Client: The target is a viral DUF7352 domain-containing protein.

Target sequence: MKTIHRFPLRFIGDTELDLPKSAQVLSLTLHPNGQSMLYCVVDEGDTNKRKVTVRGIMTGEGFELEELGRVPFFLGTLNSLDGFVSHFFITEDTKFHIKRIDHV

Starting minibinder: GLKVEKVILEVSLKNGELLKAKYNKEAKPLVQSILFLIRFVIQRSKRNGEDLEDLFKRGFKTIEYQNPEINIDFKLEGDKVIVFVTNKEKQ

Co-folded model of the target and the binder:
Amino acid sequence: MKTIHRFPLRFIGDTELDLPKSAQVLSLTLHPNGQSMLYCVVDEGDTNKRKVTVRGIMTGEGFELEELGRVPFFLGTLNSLDGFVSHFFITEDTKFHIKRIDHV
Amino acid sequence: GLKVEKVILEVSLKNGELLKAKYNKEAKPLVQSILFLIRFVIQRSKRNGEDLEDLFKRGFKTIEYQNPEINIDFKLEGDKVIVFVTNKEKQ
């Protein structure tokens, strides 16, 4: 049986999530309260987790393509309530996050 | 929730370099978001001529929406921005 879970994201920079292994990305949306939310379809009762990092990158922000992994997984674009725009990607290598702090 | 223990950041407005930082381990992802925002705001202000203080106010408010337990304050001092992050007190 499937269900839908939501996971809060940082609008800017990295969010580390413990996603159920069954998780499949459904949508990305801005909640009316201003929080960025990732919605996933999951198997009910799935206790197996994987670590996933989601990065929000703002329009005009510099970054190295390698920071997003070999094949970037684009999740979507959100507009904040205060006039900022972030583009969200799943990344597979947390070591690049440390290096990207040095390159921004 | 997010625990913040006297986060203080000093960042150059010239190039976005982190000059001084004090923060607890748990706040590291938050600090990274703040640094990204500061660097972005500096460049957006240069490109568009938008008021730097206004952009910081709005950007830090965007971060506060993701972290309802914290307050972010800042001040501009010459060529630096100094950022203070604290936990909200009880209502």

Consultant: The structures, and the effect of every sequence change, are computed predictions rather than measurements.

Client: With the start as our template, what does the binder replacement Q66→L do?

Consultant: It is predicted to be very harmful. Q66, on helix 2, rests against target F11 and hydrogen-bonds to the backbone of target G34. With leucine, the binder has no reliable placement. Leucine's side chain cannot make that bond, which may explain the loss.

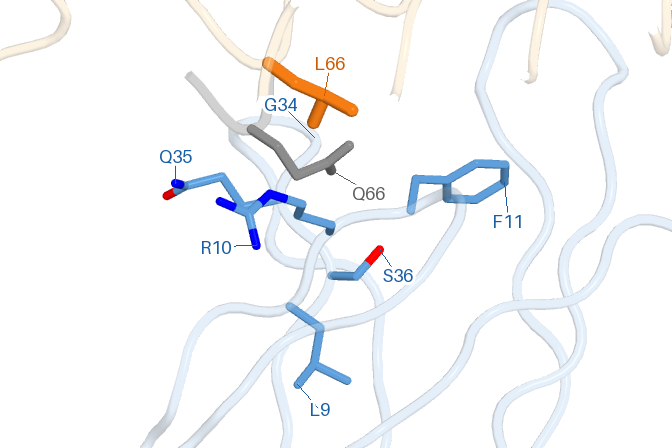
Binder Q66→L near target F11, G34 and S36, with the old side chain in gray, the new one in orange and target residues in blue. These views use one predicted model apiece and draw its polar contacts as dashes; the discussion ignores those that don't recur across predictions.

Client: What about F36→Y, on helix 1?

Consultant: This candidate performs about like the template in silico, so F36 stays. Either ring lies against target I12 and G13, and the added hydroxyl finds no evident partner.

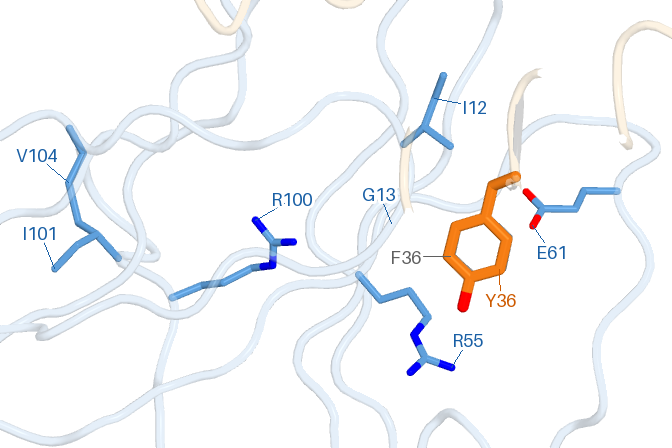
Binder F36→Y beside target I12 and G13.

Client: And G59→I, on helix 2?

Consultant: It is predicted to be harmless, but brings no gain and is not kept. Glycine only grazes target F84, whereas isoleucine packs against it, and the binder shifts. Binder P29 now meets target D14 and R55, and binder L30 meets target I12. In exchange, binder S33 loses its hydrogen bond to the I12 backbone, and binder F36 leaves target I12 and G13. The gains and losses seem to cancel.

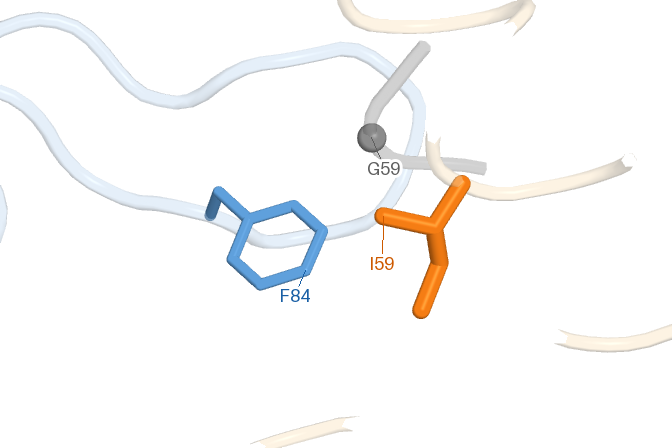
Binder G59→I beside target F84.

Client: How does Q43→R + K61→R fare?

Consultant: It outperforms the template in silico, and both replacements are carried forward. On helix 1, Q43 has no steady contact, while R43 brushes target G60, E61 and G62. On helix 2, R61 keeps lysine's contact with target D82 and adds a salt bridge to it. Binder Y65 also gains a hydrogen bond to D82, although binder L37 leaves target F84 and binder N67 loses its bond to target R10. Better pairing with the acidic D82 is a plausible cause, but neither replacement can be credited alone.

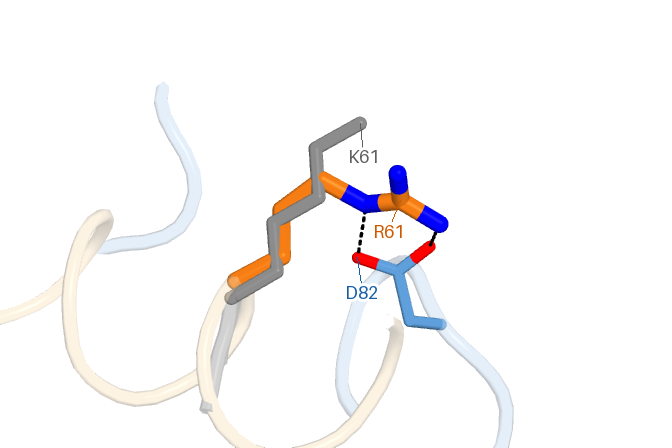
Binder K61→R beside target D82.

Client: What happens with V41→T + L55→V?

Consultant: The candidate is predicted to bind more weakly. In the template, V41 on helix 1 sits against target F84, and L55 on helix 2 just reaches that ring. The variant's position is uncertain, so its contacts are unknown. Adding a hydroxyl and shortening a side chain might erode the nonpolar surface around F84, though the two effects cannot be separated.

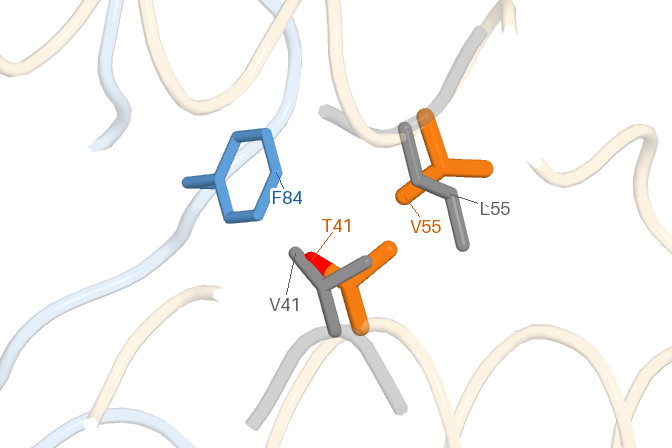
Binder V41→T + L55→V around target F84.

Client: And S33→V + F40→P, both on helix 1?

Consultant: That pair underperforms badly in silico. Binder S33 hydrogen-bonds to the backbone of target I12, and binder F40 covers target M58 and F84. No dependable complex emerges for the variant. Valine lacks serine's hydroxyl, and proline removes the ring and tends to break helices, so either could be responsible.

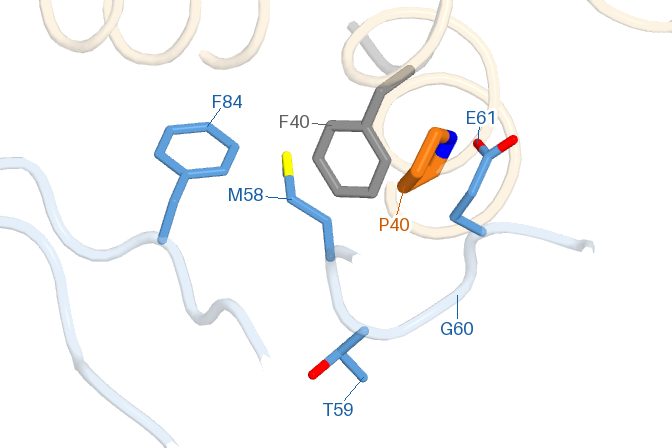
Binder F40→P near target M58, E61 and F84.

Client: What about R58→M + Y65→N, on helix 2?

Consultant: Predicted binding is far worse. Binder R58 hydrogen-bonds to the backbone of target D82 and leans on D82 and F84. Binder Y65 touches target G34 and L81 and also bonds to D82. The variant cannot be placed with confidence. Losing a positive charge and a large ring probably loosens the hold on this target loop, but each replacement's share is unknown.

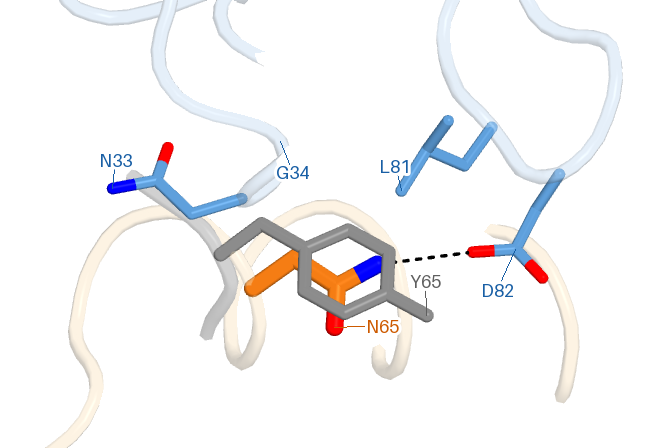
Binder Y65→N near target G34, L81 and D82.

Client: How does T62→Y do?

Consultant: It is predicted to bind much more weakly. T62, on helix 2, nestles against target F11 and S80 and hydrogen-bonds to S80. Tyrosine yields no trustworthy arrangement, perhaps because its rigid ring is too large for that space.

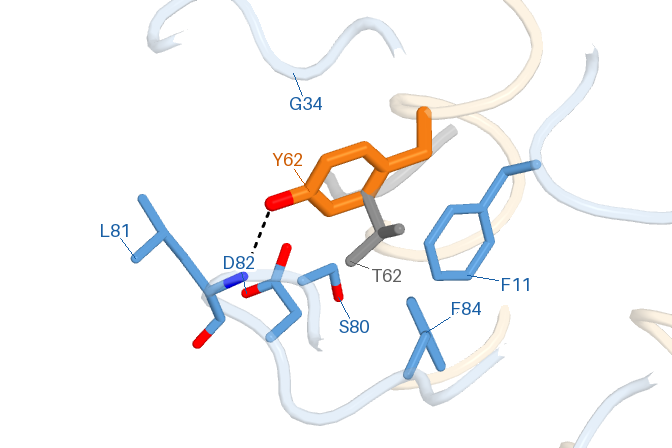
Binder T62→Y among target F11, S80, D82 and F84.

Client: And T62→I?

Consultant: This candidate underperforms in silico, and T62 stays. Its placement is also uncertain. Isoleucine is branched like threonine, but is larger and has no hydroxyl for target S80, which suggests that nonpolar packing is not enough here.

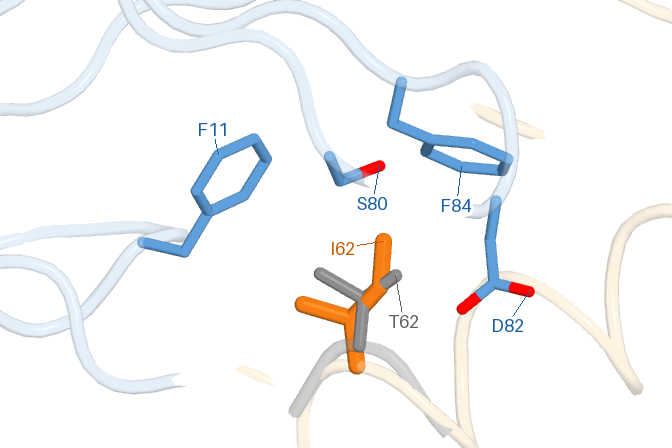
Binder T62→I near target F11 and S80.

Client: What does F40→H do?

Consultant: It is predicted to bind far more tightly and becomes the template. Histidine keeps phenylalanine's contacts with target M58 and F84, and also touches and hydrogen-bonds to target E61. Nearby, binder R43 forms a salt bridge with E61, and binder L37 returns to F84. A ring that can donate a hydrogen bond seems well suited to this border between a nonpolar patch and an acidic residue.

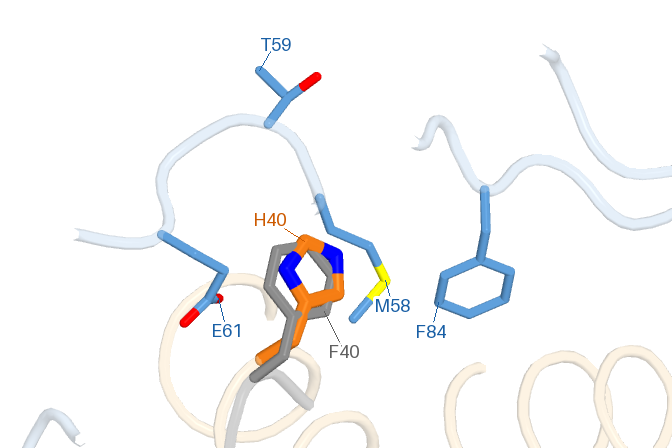
Binder F40→H near target M58, E61 and F84.

Client: On that template, what about T62→R?

Consultant: The replacement is predicted to be harmful. Arginine still touches target F11 and S80, and trades the S80 hydrogen bond for one to the target G34 backbone and a salt bridge with target D82. However, binder R58 and R61 lose their packing against D82, and binder V41 leaves target F84. The new bonds apparently do not repay what is displaced.

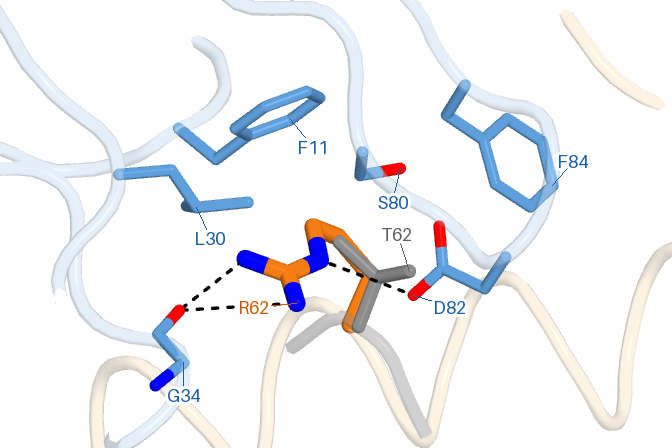
Binder T62→R among target F11, G34, S80 and D82.

Client: And G59→M?

Consultant: It underperforms by a wide margin in silico. G59 makes only glancing contact with target F84, and methionine leaves the binder without a convincing position. Crowding could be involved, since isoleucine here shifts the binder, but the contacts do not explain why that replacement is tolerated on the earlier template and this one is so costly.

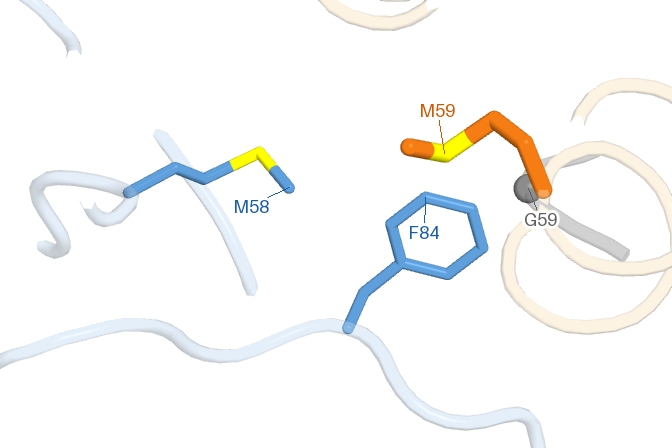
Binder G59→M near target M58 and F84.

Client: How about R44→L, on helix 1?

Consultant: The candidate is predicted to bind worse. Binder R44 hydrogen-bonds to the backbone of target G83, while leucine merely skims target F84. Binder F36 picks up a contact with target I98, but that seems too little to replace the long polar side chain's bond.

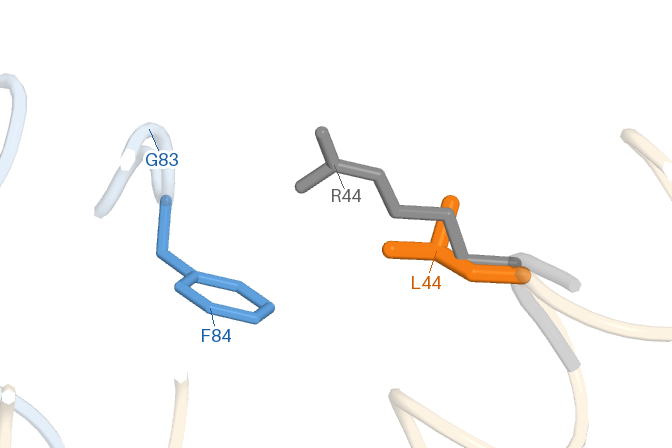
Binder R44→L beside target G83 and F84.

Client: What comes of Q66→H?

Consultant: It is predicted to be helpful and joins the template. Just before the change, Q66 touches target Q35 and hydrogen-bonds to target S36 and the G34 backbone. Histidine keeps all of these, adds a bond to the S36 backbone and lies against target F11, although binder Y65 loses its bond to target D82. Taken with the leucine result, this suggests that the site rewards packing when the side chain can also hydrogen-bond to the target strand.

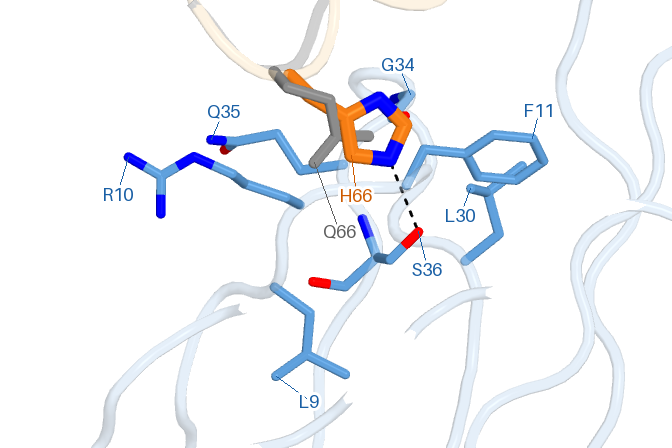
Binder Q66→H near target F11, G34, Q35 and S36.

Client: And S33→F + G59→W?

Consultant: Together they are predicted to be very harmful. Binder S33 fits against target I12 and bonds to its backbone, while binder G59 hardly reaches target F84. The variant has no reliable binding arrangement. Large rings at two small positions may keep the helices from settling onto the target, though neither can be singled out.

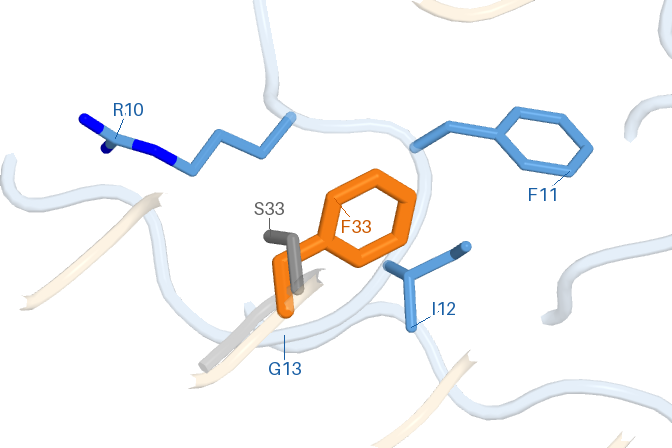
Binder S33→F near target F11, I12 and G13, with the variant overlaid on the template's pose.

Client: What does T62→S do?

Consultant: Weaker binding is predicted. Serine keeps the hydrogen bond to target S80 but loses threonine's packing against F11 and S80. Binder H66 gives up its contacts with target F11 and Q35 and its bond to the S36 backbone, instead touching target P8 and bonding to the L9 backbone. Binder Y65 regains its bond to target D82. Threonine's methyl group thus appears to matter alongside its hydroxyl.

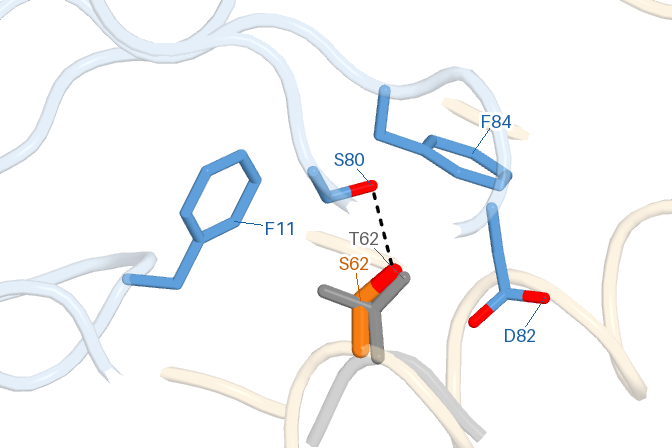
Binder T62→S near target F11 and S80.

Client: And H40→V?

Consultant: This candidate greatly underperforms the template in silico. Valine still touches target M58 and E61, but loses histidine's contact with F84 and its hydrogen bond to E61. Binder R43 swaps its E61 salt bridge for a bond to the target G60 backbone, binder L37 leaves target I12, and binder R58 leaves target F84. Histidine probably supports these neighboring contacts as well as its own.

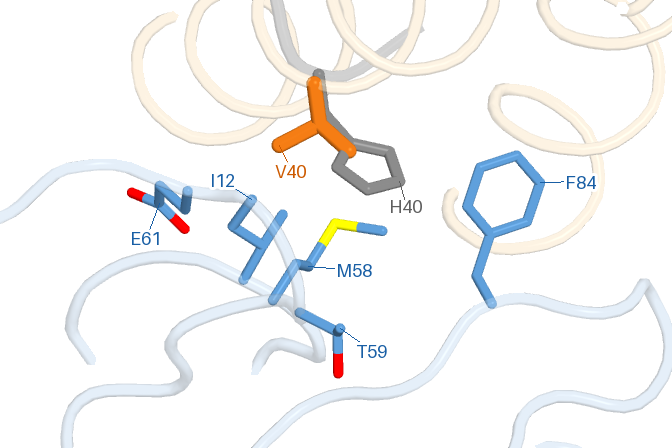
Binder H40→V near target M58, E61 and F84.

Client: Which design is best overall?

Consultant: The one carrying F40→H + Q43→R + K61→R + Q66→H. It is predicted to bind far better than the start, and its interface is modelled with confidence.

Final sequence: GLKVEKVILEVSLKNGELLKAKYNKEAKPLVQSILFLIRHVIRRSKRNGEDLEDLFKRGFRTIEYHNPEINIDFKLEGDKVIVFVTNKEKQ

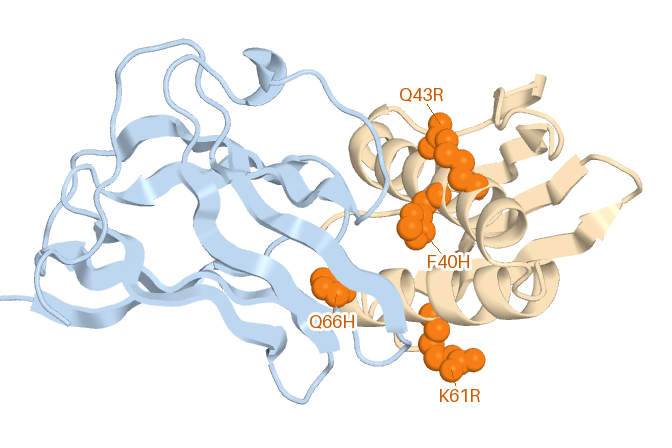
The whole final complex, with the target in pale blue, the binder in pale orange and the side chains that differ from the start as orange spheres.

Client: So what does this target want from a binder?

Consultant: The predictions favor two helices that cover the target's nonpolar F11, I12, M58 and F84, with polar bonds around that patch.

On binder helix 1, they favor histidine at 40, which packs while bonding to target E61. The best design surrounds it with an aromatic ring at 36, nonpolar L37 and V41, and R43 paired with E61. Binder S33 and R44 bond to the target backbone at I12 and G83, respectively.

On binder helix 2, they favor threonine at 62, small enough to fit yet able to pack and bond at target S80, and histidine at 66, facing target F11 and the strand from G34 to S36. Binder R58 and R61 hold target D82, binder I63 covers target I12, and binder Y65 lies against target G34 and L81. The preferences at binder positions 33, 41, 43, 58, 61 and 65 are less certain because they come from paired replacements, and those at 37 and 63 rest on contacts alone.

The predictions argue against swapping hydrogen-bonding side chains for aliphatic ones at binder positions 40, 44, 62 and 66, and against enlarging or trimming T62. They also favor leaving glycine at 59, where added bulk is neutral at best.